# Reading a nanobody interface on TadA

How can a nanobody grip a surface that mixes exposed strand backbone, hydrophobic side chains and charged helices? That is the problem posed by this site on TadA, a tRNA adenosine deaminase from Burkholderiaceae.

Target sequence: MNIEKASTASTLSGTDLSLLRAAIDLAEESKKSGRHPFAAIVANERGEIIATAGNNSMPPEGDPTQHAELAAAAKAAKLLSPDELAKCTLYTSAEPCCMCSGAIYWCNIGRVVYALSEHRLLTLTGDHPENPTFSLPCREIFLRGQRHIEVVGPLLEEEAEQSHIGFWGEGA

Starting nanobody: EVQLVESGGGLVQTGDSLRLSCAASGSTSDIKMMAWFRQAPGKQRELVARVYGETDTMYADFAKVRFTISRDTAKQTVYLQMSSLRPEDTAVYYCAVDTLQDLYWGQGTQVTVSS

Folding the sequences together gives this model.
Amino acid sequence: MNIEKASTASTLSGTDLSLLRAAIDLAEESKKSGRHPFAAIVANERGEIIATAGNNSMPPEGDPTQHAELAAAAKAAKLLSPDELAKCTLYTSAEPCCMCSGAIYWCNIGRVVYALSEHRLLTLTGDHPENPTFSLPCREIFLRGQRHIEVVGPLLEEEAEQSHIGFWGEGA
Amino acid sequence: EVQLVESGGGLVQTGDSLRLSCAASGSTSDIKMMAWFRQAPGKQRELVARVYGETDTMYADFAKVRFTISRDTAKQTVYLQMSSLRPEDTAVYYCAVDTLQDLYWGQGTQVTVSS
Repeated sequence: MNIEKASTASTLSGTDLSLLRAAIDLAEESKKSGRHPFAAIVANERGEIIATAGNNSMPPEGDPTQHAELAAAAKAAKLLSPDELAKCTLYTSAEPCCMCSGAIYWCNIGRVVYALSEHRLLTLTGDHPENPTFSLPCREIFLRGQRHIEVVGPLLEEEAEQSHIGFWGEGA
Repeated sequence: EVQLVESGGGLVQTGDSLRLSCAASGSTSDIKMMAWFRQAPGKQRELVARVYGETDTMYADFAKVRFTISRDTAKQTVYLQMSSLRPEDTAVYYCAVDTLQDLYWGQGTQVTVSS
């Protein structure tokens, strides 16, 4: 098993950085609407946006499964065929958890670009009951599947963490 | 919640034009993208065109020359101007709206193009 810690040097484009920053901006928008500061974008191989989503994990409007990456992947799967989805990239403001990694896999998305690592996010959230991190890297999950999913990240972590500062309680 | 009201479908002849409209109401400040899809009998639903934000348009290859999507942000309405219609354009046309929260679909409007 060959794990490359970041593939940023081999496949990163200016379009990737632009779309990742757009996801970071949407995460701030999610926060301003009273939700957790997470967002994701699915775009095709030409960089055209197919679907967006923010977090909606809190009742009564949402439920704990409504993470940004899961929602964006699910929306894209309603709009595109599996063959088209295999050519898409999911851009997310934070490293996908194991639930969202499963959703990305089942939706046949071929590539993931993430900003804030789960490790760095944990330093901001601590033991906050609304974000009990799983600490299972998405790369490990994707390596267990039957198809290749390219993973790029972490990237832009200082930018991505800004929406989380002060959000997760007094110490955050 | 977003409610979608579609209009403009109907029976036309080859070579005719039609303009489809889809008005969004409810929580429309969150709308990121408005789109048109179509589904012909026995086929999968396929993207026709979408607009992200106000002016960032994308078209399926079959639509690039003959169809134009536009959005009126003040009315939160998306239009699909279809010209030079062909029998193979016969389908139910669906409006779709993407917000950060959800993806909403209209009920569909039938377009039938006779030879």

All structures and binding changes here are computed, with none measured in the lab. Numbering runs sequentially along each chain, without an antibody scheme. Edits always name binder residues, and each trial is compared with the baseline, the best design so far.

## Trial 1

Q: With R50Y swapped in, is the binder predicted to hold the target differently?

A: Yes, far more weakly. Tyrosine keeps this CDR2 position's hydrogen bond to the backbone of target I49, while binder M58 loses contact with target I50. These modest changes hardly explain so large a drop.

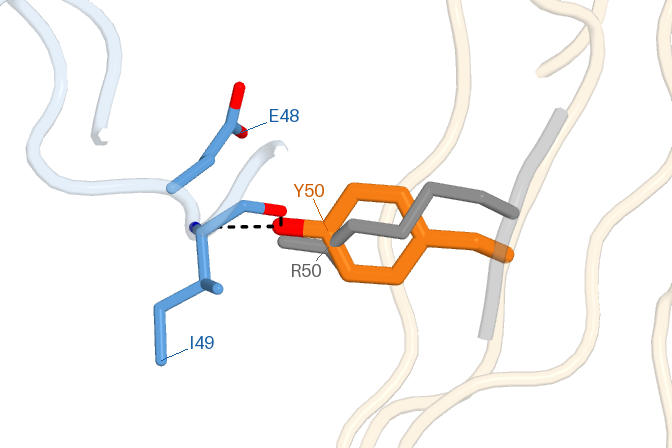
R50Y, with the old side chain gray, the new one orange, and target E48 and I49 blue. Dashes in these pictures mark polar contacts in a single prediction; a bond that most other predictions lack is treated as absent in the text.

## Trial 2

Q: Is the predicted effect of Y52M/M58F on affinity positive, negative or null?

A: Strongly negative. In the baseline's CDR2, Y52 rests against target I49, and M58 against target E48 and I50. The variant cannot be placed reliably, and neither edit can be blamed alone.

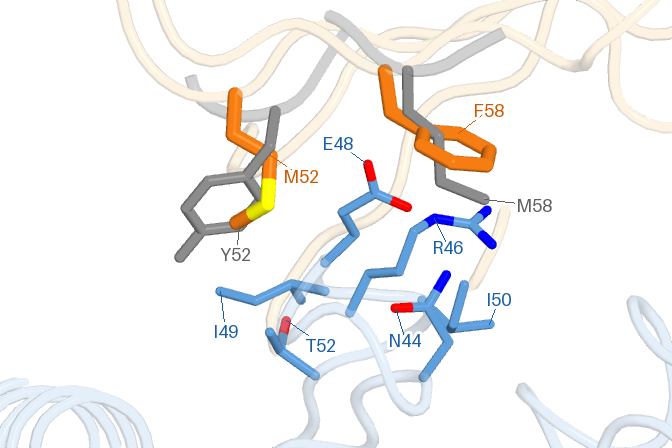
Y52M/M58F near target E48, I49 and I50.

## Trial 3

Q: Is D98N/Q101G a gain or a loss for modelled binding?

A: Seemingly a large loss. In CDR3, D98 hydrogen-bonds to target T52 and forms a salt bridge with target K75, while Q101 lies against target R35. The variant's placement is uncertain, and the edits' effects cannot be separated.

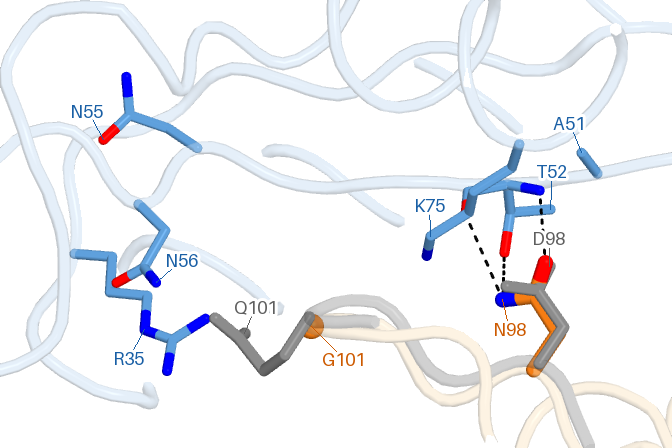
D98N/Q101G with target R35, T52 and K75.

## Trial 4

Q: Does R50I improve predicted binding?

A: No, it makes it much worse, and no dependable pose emerges. Isoleucine's side chain cannot hydrogen-bond to the backbone of target I49, although trial 1 shows that keeping this bond is not enough.

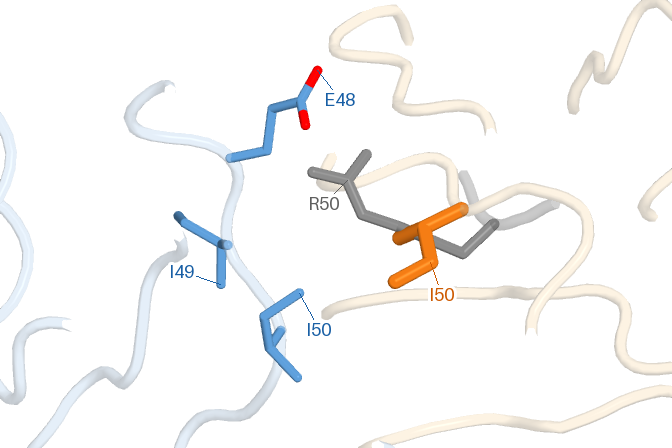
R50I beside target E48, I49 and I50.

## Trial 5

Q: Does swapping in D56N/Q101T change the binder's expected hold?

A: Yes, it weakens greatly. D56 in CDR2 has no lasting target contact, whereas Q101 touches target R35. With the variant's pose unresolved, the cause stays open.

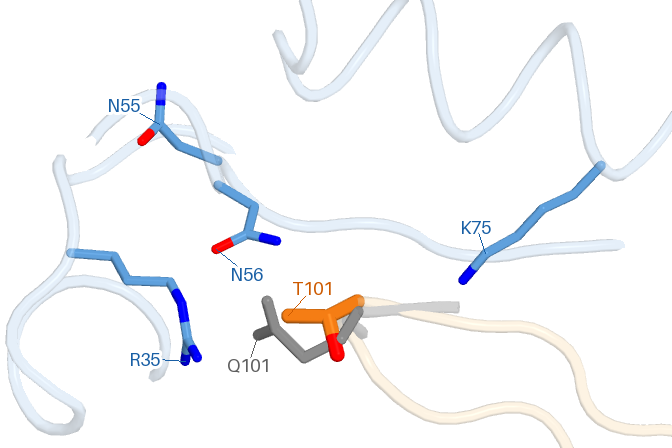
Q101T near target R35, N55 and N56.

## Trial 6

Q: Is the computed effect of T57L/Q101I on affinity positive, negative or null?

A: Positive, and both edits enter the baseline. Position 57 in CDR2 makes no steady target contact before or after. I101 keeps the contact with target R35 and adds target N56, while binder L103 leaves target K78. Better packing on the target's loops may help, but neither edit is tested alone.

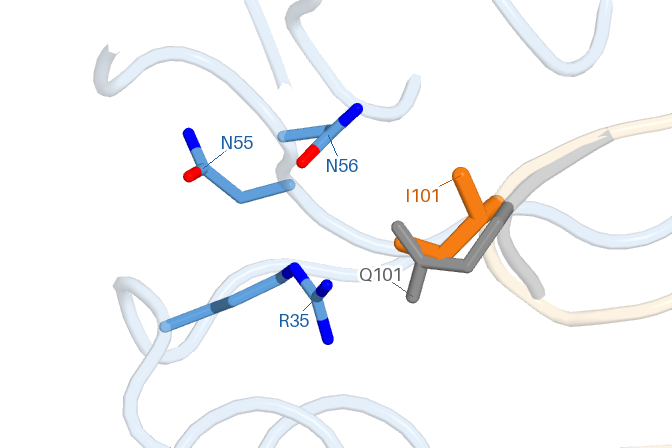
Q101I with target R35, N55 and N56.

## Trial 7

Q: Would you call R50D/D98E a predicted gain or loss for binding?

A: Seemingly a heavy loss, with no trustworthy pose. One edit reverses the charge facing target I49, and the other lengthens the acid that bonds to target T52 and K75. Either could be responsible.

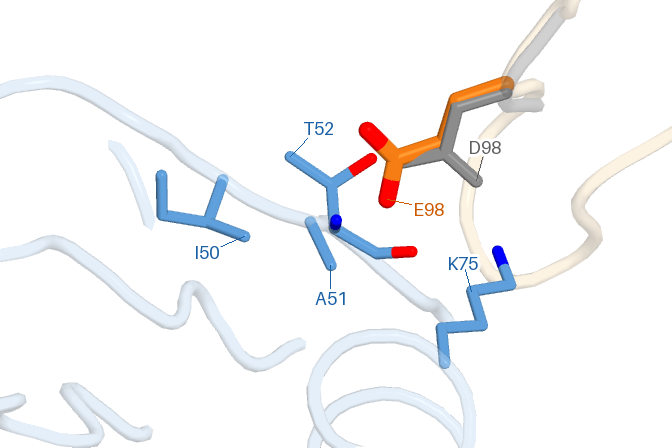
D98E laid onto the earlier design's pose, near target T52 and K75.

## Trial 8

Q: Does L100W improve modelled binding?

A: No, it makes it far worse. L100 in CDR3 nestles against target L26, A53 and G54, pairing its backbone with that of G54. Tryptophan is probably too bulky here, though no reliable pose confirms this.

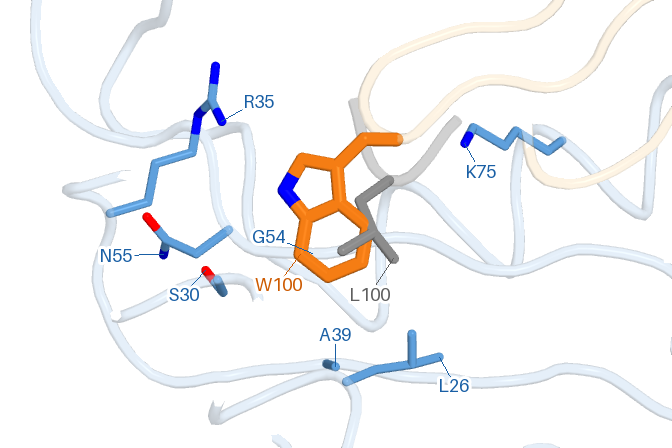
L100W among target L26, S30 and G54.

## Trial 9

Q: With Y52T in place, does the predicted grip change?

A: Yes, it loosens sharply, and the pose becomes uncertain. Threonine may be too short to replace the tyrosine ring against target I49.

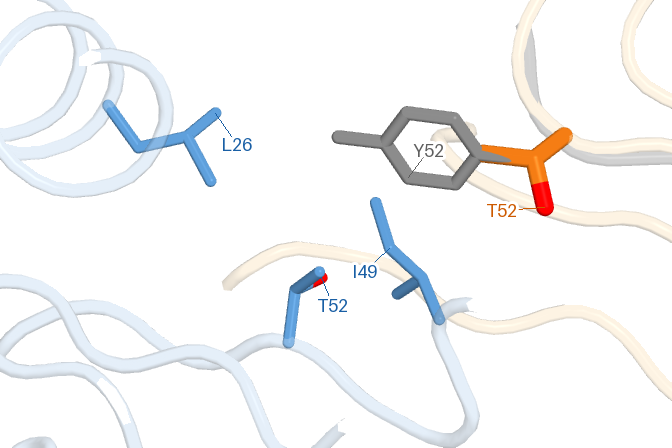
Y52T near target L26, I49 and T52.

## Trial 10

Q: Is the expected effect of I101R on affinity positive, negative or null?

A: Negative. Arginine still touches target R35 but loses target N56. It also brings a positive charge close to that of R35, so repulsion plausibly contributes.

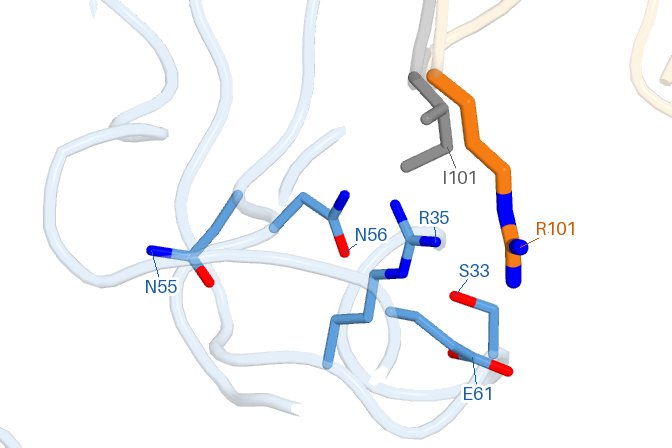
I101R beside target R35 and N56.

## Trial 11

Q: Is L103A a gain or a loss for computed binding?

A: Seemingly a loss. L103 in CDR3 lies against target K75 and L79, whereas alanine only grazes K75. Reduced packing against this helix is a likely cause.

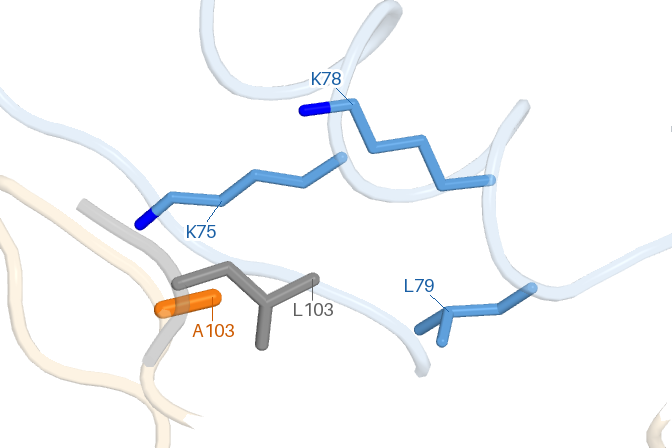
L103A with target K75, K78 and L79.

## Trial 12

Q: Does D98S improve predicted binding?

A: No, it makes it worse. Serine hydrogen-bonds to target K75 but gives up the salt bridge and the bonds to target T52. Binder L103 regains target K78, and binder K32 loses target L26. Serine may be too short to reach the strand.

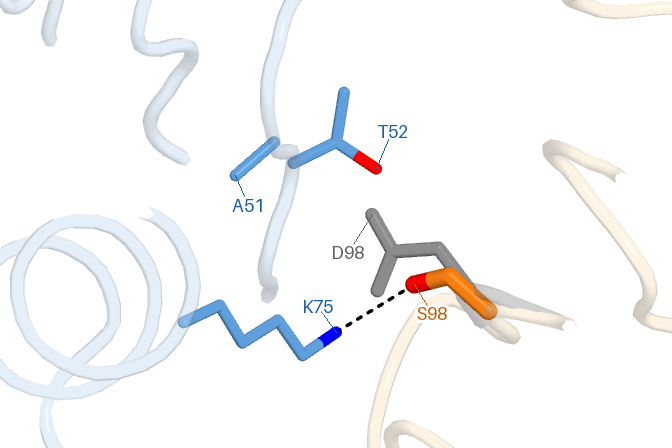
D98S near target A51, T52 and K75.

## Trial 13

Q: If we swap in L103G, does the modelled hold differ?

A: Yes, it is much weaker. Glycine keeps no steady target contact. Binder K32 also leaves target L26, and binder D98 loses a hydrogen bond to target T52. Lost packing and added flexibility may together explain why glycine fares worse than alanine.

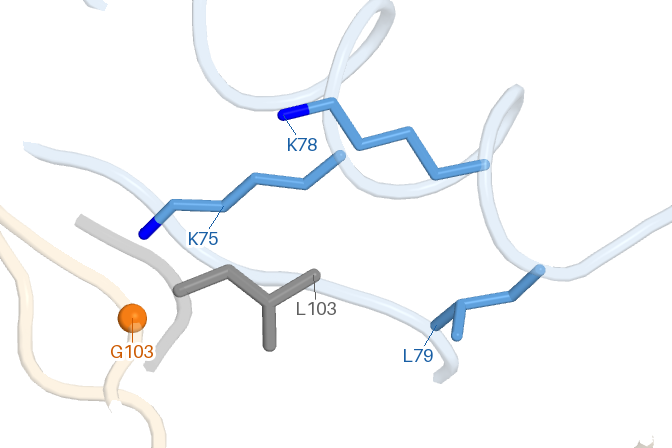
L103G with target K75, K78 and L79.

## Trial 14

Q: Is the predicted effect of M33I on affinity positive, negative or null?

A: Positive, so M33I joins the baseline. This CDR1 residue shifts its packing from target I50 to target A51. The stiffer, branched side chain may fit the strand more snugly.

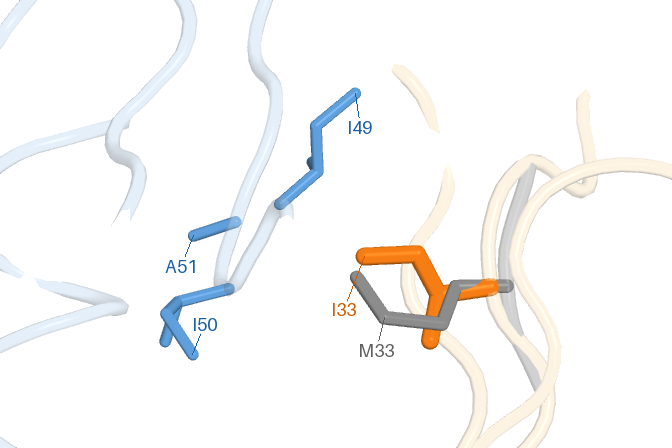
M33I beside target I49, I50 and A51.

## Trial 15

Q: Would you expect R50F/T99Y to gain or lose binding?

A: The prediction is a large loss, with no clear pose. Phenylalanine cannot donate arginine's hydrogen bond to target I49, and tyrosine adds bulk where the CDR3 backbone bonds to target K75. Either change may matter.

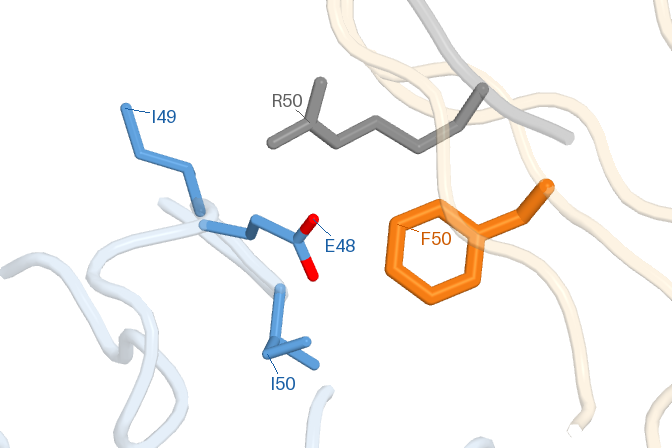
R50F near target E48, I49 and I50.

## Trial 16

Q: Does T99Q improve computed binding?

A: No, it makes it worse. Position 99 loses its backbone hydrogen bond to target K75. Binder L100 takes over that bond, and both it and binder D98 gain packing against target T52. This suggests that threonine supports a more favorable loop shape.

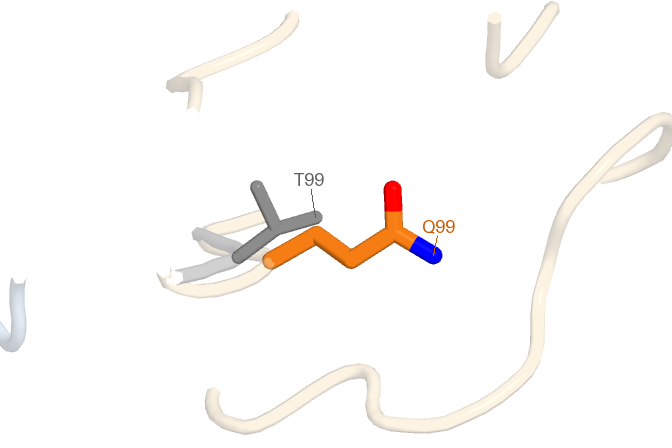
T99Q, with no target residue near enough to draw.

## Trial 17

Q: With D98Q swapped in, is the binder predicted to hold on differently?

A: Yes, it holds on better, and D98Q enters the baseline. Glutamine hydrogen-bonds to the backbone of target I50 and T52 and rests against target A51. The salt bridge to target K75 disappears, as does binder L103's packing against target K75 and L79. Fuller engagement of the strand apparently outweighs these losses.

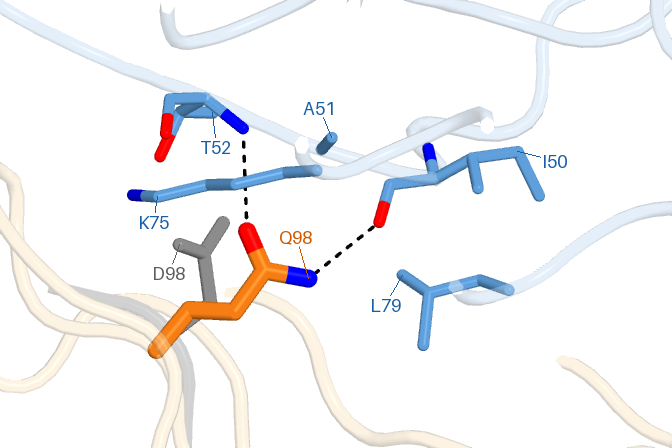
D98Q with target I50, A51, T52 and K75.

## Trial 18

Q: Is the modelled effect of R50N/L100I on affinity positive, negative or null?

A: Negative. The hydrogen bonds to the backbone of target I49 and G54 survive, but I100 lacks leucine's contact with target S30. Binder Y52 gains target T52, and binder L103 regains target L79. These mixed changes single out neither edit.

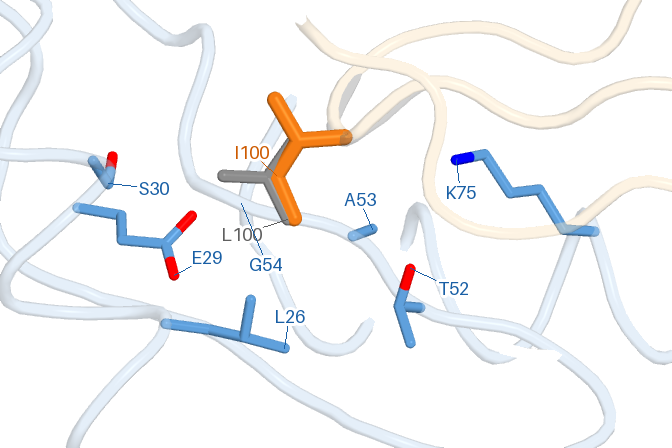
L100I among target L26, S30, A53 and G54.

## What this target wants

The best design comes from trial 17 and carries M33I/T57L/D98Q/Q101I. Its predicted binding is far better than the start's, and its interface is modelled with confidence.

Final sequence: EVQLVESGGGLVQTGDSLRLSCAASGSTSDIKIMAWFRQAPGKQRELVARVYGETDLMYADFAKVRFTISRDTAKQTVYLQMSSLRPEDTAVYYCAVQTLIDLYWGQGTQVTVSS

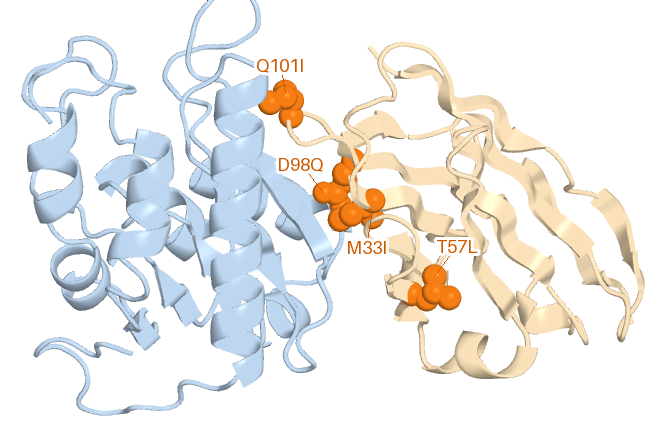
The final complex, with the target pale blue, the binder pale orange and side chains changed from the start as orange spheres.

The predictions favor a binder that engages the target strand from I49 to G54 through hydrogen bonds to its backbone, flanked by hydrophobic packing. Binder R50, Q98 and the backbone of L100 supply the bonds, while branched I33, aromatic Y52, M58 and the L100 side chain supply the packing. At position 98, a long neutral amide does better than the original salt bridge.

Around this core, they favor threonine at binder position 99, uncharged isoleucine at 101 against target R35 and N56, and leucine at 103, which ends up against target K78. Binder K32 pairs with target E29, and framework F37 and W105 cover target L79, though no trial edits these positions.

The predictions argue against replacing binder R50, shrinking Y52 or L103, and placing serine at 98, glutamine at 99, tryptophan at 100 or a positive charge beside target R35.